The target was a phage baseplate plug family protein from Pseudacidovorax, or possibly one domain of it. The binder was a 124-residue nanobody, numbered sequentially along its chain rather than by an antibody convention.

Target sequence: MIQTIPLLAIANQKLSVTLNGQDVDLAFRQLTTGLYADISLGGKAIAVGTACLDRVKLVRHKYLGLKGDLYFVDTQGKEDPQHTGLGARWTLVYDLEA

Starting nanobody: QVQLVESGGGLVQAGGSLRLSCAASERTFSINVMGWFRQAPGKEREFVAAIILYIGYADYADSVKGRFTISRDNNKNTISLQMNSLKPEDTAVYYCAAETSRRSGGRVEGTWHWGQGTQVTVSS

Here is the predicted structure of the unmutated complex.
């Protein structure tokens, strides 16, 4: 089961979302070297300063407690996400089966 | 208000094929994901397949991988499910589903919408 998470095309943003009954906080920051994410589950950090890469899981480790995972998908190729295309070219996906 | 209309269900022999279709009637909400769930008698509704409409990225339940193919057509609000190598265990009511998401300030809310279902019966 997959779900999309709408993002704004801005350099810095924070949002909360409930994913399969899990309260997740997301923060994204655009730096010169790429887009980076901080992810918390129920108030506990499970990814800090993780580089956002095309089709690469953000949390990666099931022992951190997240059911499923998150990743970006480039709708136009295989390039890594940049803030100018968030919510359009680059779609953030929650995938319960990941 | 998203309205979903399934079609293509029916009776088929084991090993046969069916193609389901689903059209969404919506002009005011963006539909991000569409997919199929199924419910057999006495069982809970289970995930079958889903596709992200704008990019064509698809996901499948393990029980149908390699046999079922979800696709979007040229209309972004229409999907199909090609079901090949059908088994009696695939007998169920198949529900089309669509996901819409809304961002309000710092919160994202997802809402799932459901069709009426179409019966698929696979006889041995």

The site comprised the target's N-terminal segment, M1 to L8, a strand from Q13 to L19, and an adjoining surface including Y71, V73, T75, G87, A88 and V93. All structures and binding outcomes here came from computational prediction, not measurement. Each step made one or more substitutions in the reference, the best design up to that point, and was judged against it.

## Step 1: N32D and G110Y

At first pass, N32D with G110Y seemed to help predicted binding. The starting nanobody had no reliable placement on the target. Now Y110, in CDR3, lay against target Q3, T4 and V17 and hydrogen-bonded to the T4 backbone, while D32, in CDR1, only grazed T4. Tyrosine offers a broad ring and a hydroxyl where glycine offers neither, which suggested an anchoring role, although the substitutions were not separated. Both were carried forward.

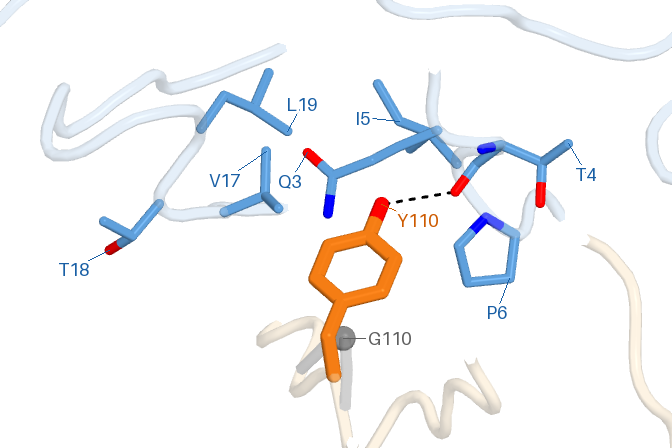
G110Y beside target Q3, T4 and V17, with the old side chain gray, the new one orange and target residues blue. These views use one predicted model apiece and draw its polar contacts as dashes; the description keeps to bonds found in a majority of the models.

## Step 2: G106A

In the G106A variant, the modelled association was about as strong as in the reference. This CDR3 position made a backbone-to-backbone hydrogen bond with target S16 as either residue, and binder R103 gained contact with target P6. A methyl group was apparently tolerated without being useful, and G106 stayed.

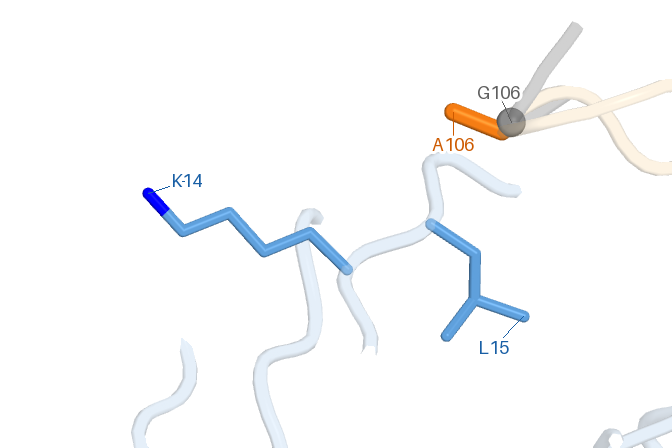
G106A near target K14 and L15.

## Step 3: Y54K

Y54K, compared with the reference, was predicted to enhance affinity greatly. In CDR2, the tyrosine had only brushed target A88, whereas the lysine hydrogen-bonded to the backbone of target G87. Its long, flexible chain and terminal amine plausibly suited an exposed loop carbonyl.

Elsewhere, binder Y57 gained contact with target V73 but lost a hydrogen bond to Y71. Binder R103 met target P6, and binder F47 left target M1. A like-charge approach between binder D59 and target D95 also disappeared, which may have contributed. The variant became the reference.

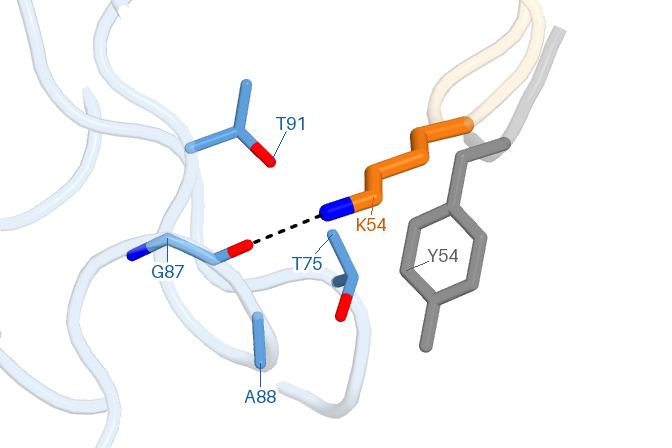
Y54K near target T75, G87, A88 and T91.

## Step 4: S101P

For the binder carrying S101P, predicted association was disfavored relative to the reference. Serine and proline both rested against target P6 from CDR3. Binder D32 gained hydrogen bonds to target T4, while binder R103 lost its P6 contact. These mixed changes did not clearly explain the decline, and S101 was retained.

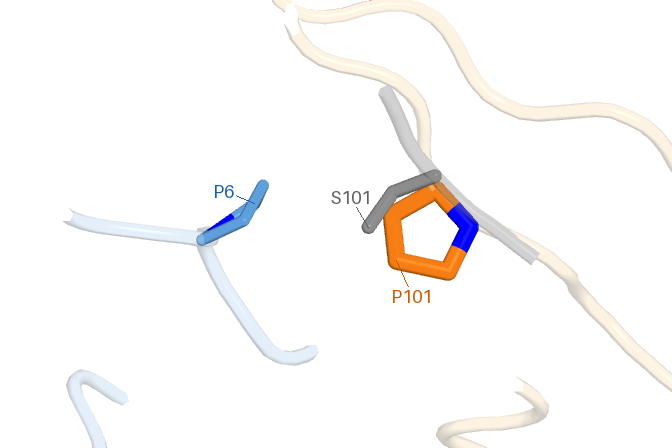
S101P beside target P6.

## Step 5: A58T

Computationally, the binder carrying A58T bound comparably to the reference. Either residue at this CDR2 position only skimmed target I2, so threonine's added hydroxyl and methyl seemed to find nothing to engage. The substitution was not kept.

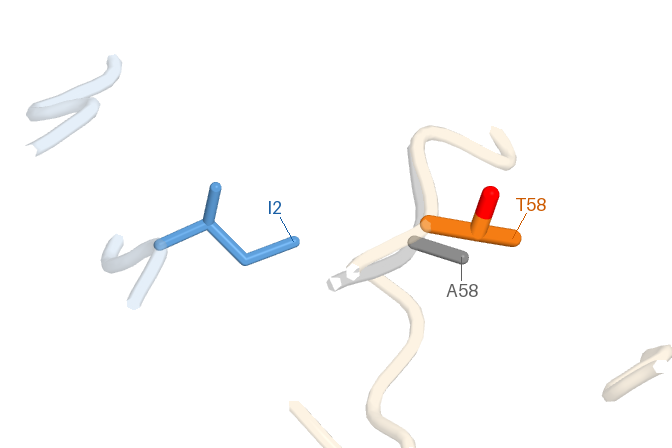
A58T near target I2.

## Step 6: D32N, R103Y and Y110G

A first look at D32N, R103Y and Y110G together showed a large drop in predicted binding. The complex could no longer be placed reliably. The reversions removed the aspartate touching target T4 and the tyrosine spanning Q3, the T4 backbone and V17.

R103, in CDR3, had lain along target P6, L8 and L15 and hydrogen-bonded to Q13 and the K14 backbone. Arginine combines a long aliphatic stem with a polar tip, which a rigid ring might struggle to replace, but the loss could not be assigned to one substitution. None was kept.

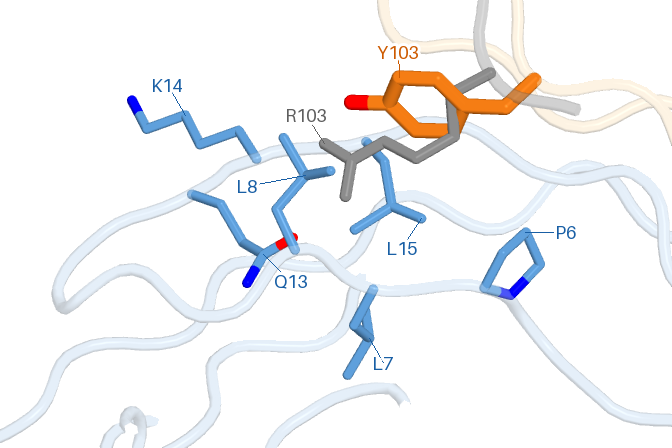
R103Y among target P6, L8, Q13, K14 and L15.

## Step 7: G106N

In the G106N variant, the modelled interaction was weaker than in the reference. The backbone hydrogen bond with target S16 survived, and asparagine added contact with target K14. Since alanine had been tolerated, a larger side chain may have crowded the strand edge or been costly to desolvate. G106 remained.

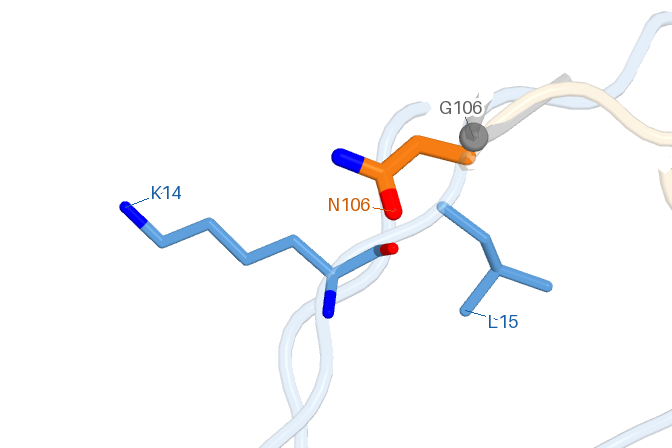
G106N near target K14 and L15.

## Step 8: I55L, Y57W and G106L

I55L, Y57W and G106L together were predicted to reduce affinity relative to the reference. In CDR2, L55 kept isoleucine's contact with target V73 but not T75, and W57 kept V73 while exchanging Y71 for I2. L106, like asparagine before it, reached target K14 and preserved the S16 bond.

Binder I52 also lost target T4 and V93, and binder D59 lost its hydrogen bond to the M1 backbone. The reshaped side chains may have displaced CDR2, though their separate effects were unknown. All were discarded.

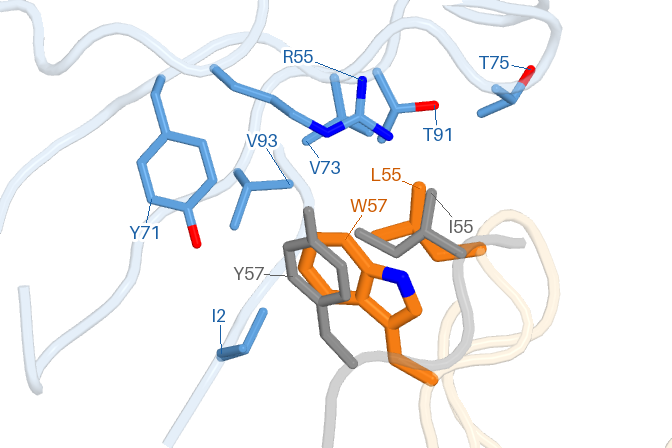
Y57W and I55L near target I2, Y71, V73 and T75.

## Step 9: E99L

For the binder carrying E99L, computed association was on par with the reference. In CDR3, leucine maintained contact with target Q3 but gave up glutamate's hydrogen bond to it. Binder D32 gained a hydrogen bond to target T4, and binder V33 and F47 met target Q3 and M1 respectively, while R103 left target P6. Gains and losses appeared to balance, and the reference was unchanged.

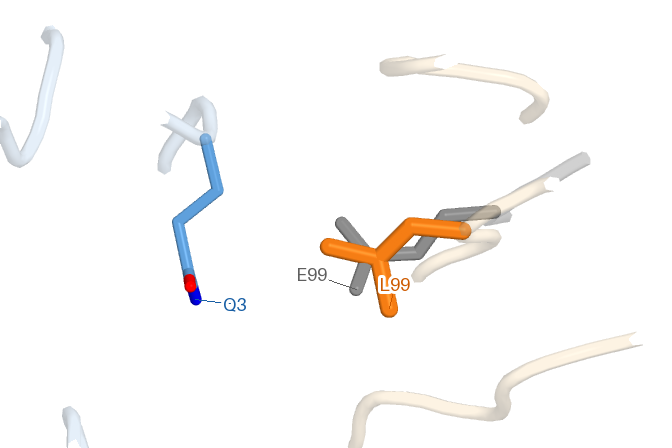
E99L beside target Q3.

## Step 10: R107N and Y110H

Computationally, the binder carrying R107N and Y110H bound less favorably than the reference. In CDR3, R107 had only grazed target S16 and T18, and N107 grazed S16 alone. H110 kept the hydrogen bond to the target T4 backbone but lost the packing against Q3 and V17.

Elsewhere, binder Y57 traded contact with target V73 for a hydrogen bond to Y71, R103 left target P6, and F47 and K54 met target M1 and A88 respectively. Histidine's smaller ring was a plausible, though unisolated, cause of the decline. Neither substitution was kept.

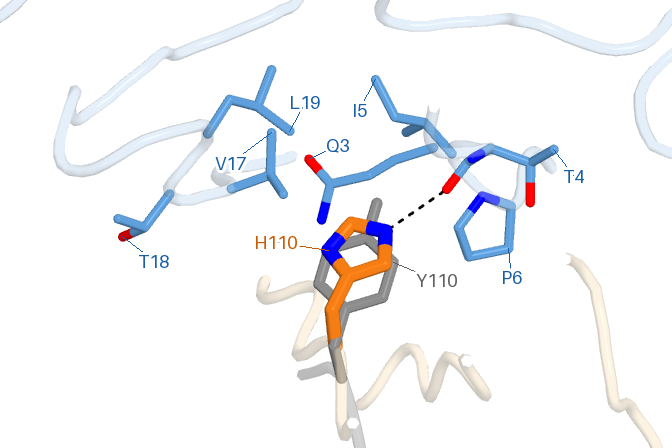
Y110H beside target Q3, T4 and V17.

## Step 11: Y57F and Y110N

On a quick assessment, Y57F with Y110N seemed to hurt predicted binding severely. No dependable binding geometry remained. Phenylalanine preserved the ring that had lain against target Y71 and V73, whereas asparagine removed the ring covering Q3 and V17. The more drastic change at 110 was therefore the likelier cause, by inference only. Both were rejected.

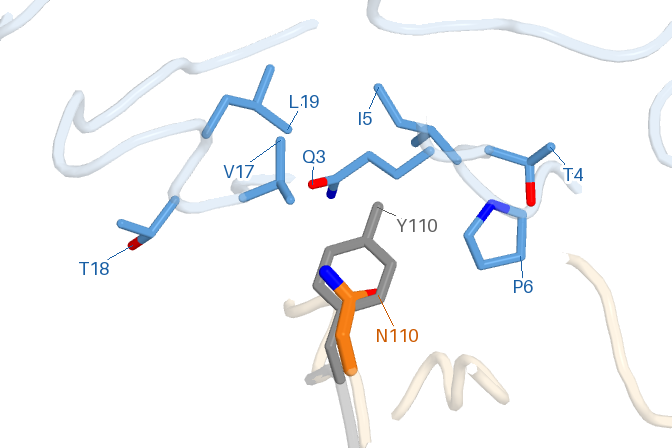
Y110N beside target Q3, T4 and V17.

## Step 12: Y57L, E99L and S101P

In the variant combining Y57L, E99L and S101P, the modelled association was stronger than in the reference. L57 lay against target I2 instead of Y71 and V73, a natural pairing of aliphatic side chains. L99 touched target Q3 without a hydrogen bond, and P101 stayed on P6. Binder D32 gained hydrogen bonds to the side chain and backbone of target T4, and binder V33 met Q3. Binder R103 lost its packing against P6 and its bond to the K14 backbone.

Alone, E99L had been neutral and S101P unfavorable, while Y57L was never tested singly. The gain could thus have come from L57 or from cooperation among the substitutions. All three entered the new reference.

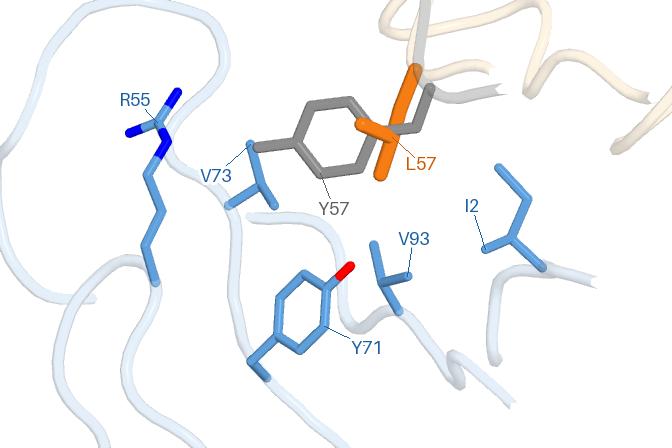
Y57L near target I2, Y71, V73 and V93.

## Step 13: D32T, I55S and L57Y

D32T, I55S and L57Y, compared with the reference, were predicted to reduce affinity sharply. The binder had no trustworthy placement. The substitutions removed the carboxylate bonded to target T4, the isoleucine covering V73 and T75, and the leucine against I2. Tyrosine at 57 had supported earlier complexes, so suspicion fell more on the other two changes. None was carried forward.

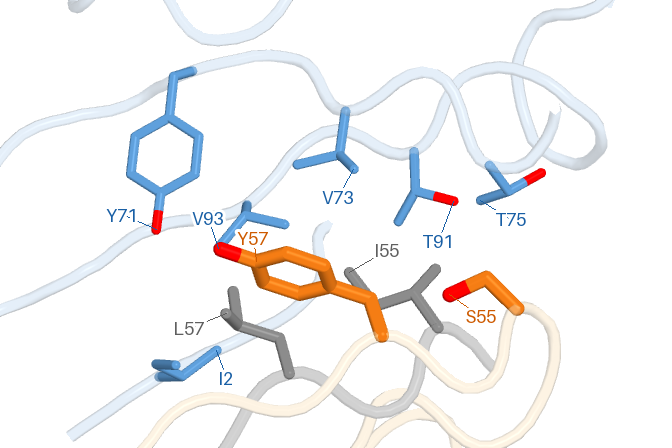
L57Y and I55S near target I2, Y71, V73 and T75.

## Step 14: I52M and D59M

For the binder carrying I52M and D59M, predicted association was strongly disfavored relative to the reference. Again no reliable complex emerged. In CDR2, I52 had nestled among target I2, Q3, T4 and V93, while D59 had touched M1 and I2 and hydrogen-bonded to the M1 backbone. Methionine lacks both isoleucine's compact branching and aspartate's carboxylate, so either loss could have mattered. The reference stood.

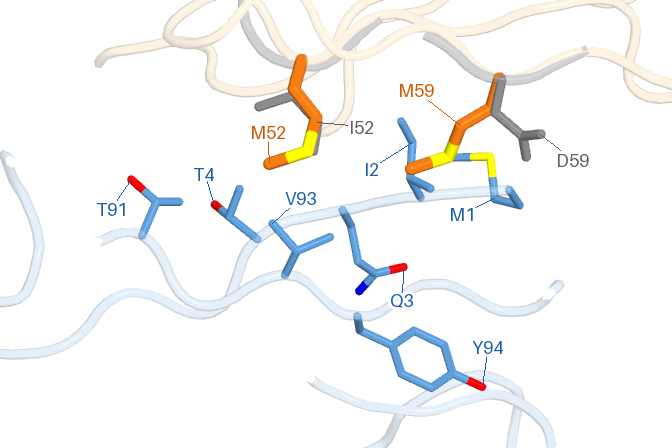
D59M and I52M near target M1, I2, Q3, T4 and V93, with the variant laid onto the earlier design's pose.

## Step 15: A58T

Computationally, A58T in the updated reference again left binding about the same. Contact with target I2 remained marginal for both residues, consistent with a position at the rim of the interface. A58 stayed.

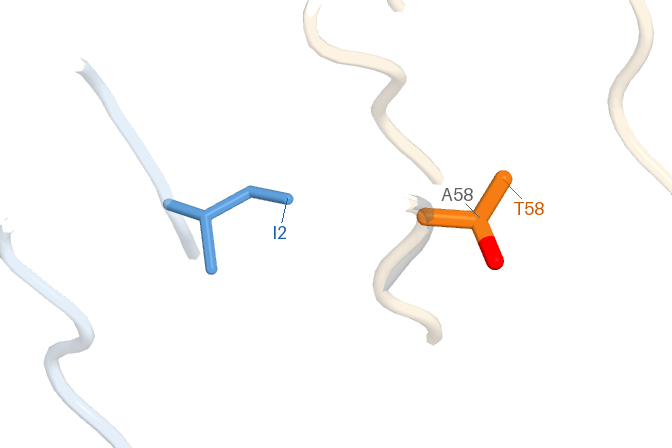
A58T near target I2.

## Step 16: P101S and Y110G

An initial reading of P101S with Y110G pointed to much poorer predicted binding. Neither position held a consistent contact, forfeiting target P6 at 101, and Q3, V17 and the T4 backbone at 110. Serine had served at 101 in earlier references, whereas every variant replacing Y110 fared worse, which implicated the tyrosine without isolating it. Neither reversion was kept.

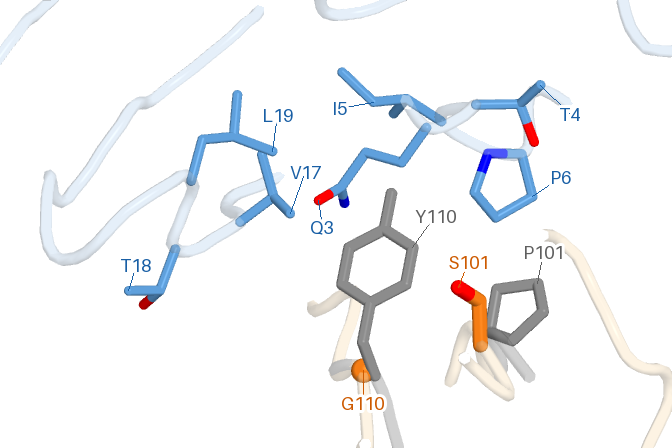
Y110G and P101S near target Q3, T4, P6 and V17.

## Step 17: V33T

In the V33T variant, the modelled interaction was about as strong as in the reference. In CDR1, valine's contact with target Q3 gave way to a hydrogen bond from the similarly shaped threonine to the target I2 backbone. The exchange appeared even, and V33 was retained.

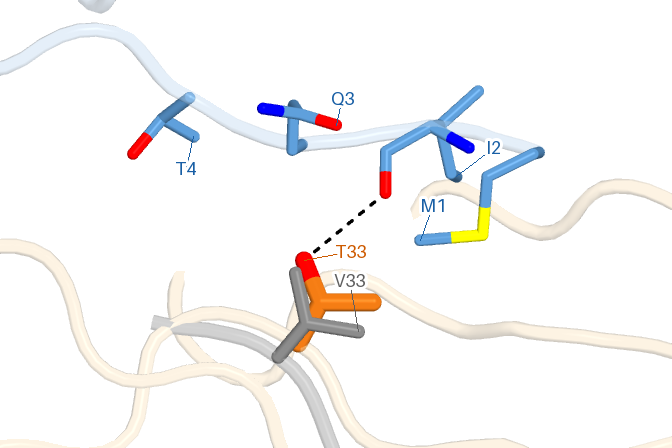
V33T beside target M1, I2, Q3 and T4.

## The resulting design

The best design overall came from step 12 and carried N32D, Y54K, Y57L, E99L, S101P and G110Y. It was predicted to bind far better than the starting nanobody, with a confidently modelled interface.

Final nanobody: QVQLVESGGGLVQAGGSLRLSCAASERTFSIDVMGWFRQAPGKEREFVAAIILKIGLADYADSVKGRFTISRDNNKNTISLQMNSLKPEDTAVYYCAALTPRRSGGRVEYTWHWGQGTQVTVSS

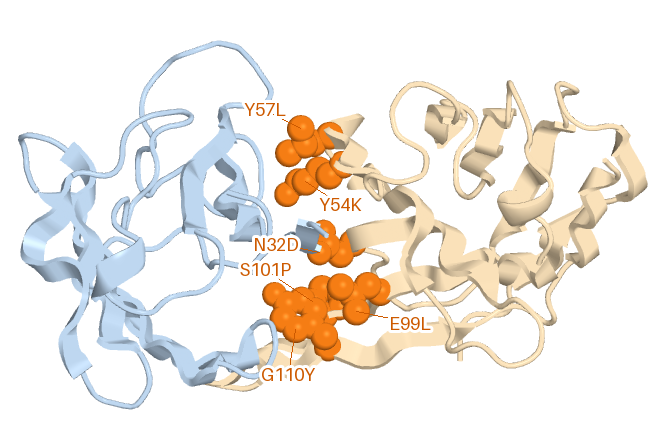
The whole final complex, with the target pale blue, the binder pale orange and side chains that differ from the start as orange spheres.

The predictions favored a binder that gripped the target's N-terminal segment and neighboring strand through backbone hydrogen bonds surrounded by close packing. In CDR3, this meant a large ring with a hydrogen-bonding group at 110, covering target Q3 and V17 while reaching the T4 backbone. R103 supplied a long, polar-tipped side chain across target L8, L15 and Q13, and G106 and V108 paired their backbones with target S16.

The clearest single gain was lysine at 54, reaching the target G87 backbone. The favored design also placed branched hydrophobic residues at 52, 55 and 57 against target I2, V73, T75 and V93, with aspartates at 32 and 59 bonded to T4 and M1. Binder F47, A50 and W112 surrounded target M1. Support for most of these came from contacts or combined substitutions, and L99 and P101 were favored only in the company of L57.

Threonine was tolerated at 33 and 58 without benefit. The predictions argued against side chains larger than alanine at 106, smaller residues at 110, and combinations that disturbed the branched residues at 52 and 55 along with the aspartate contacts.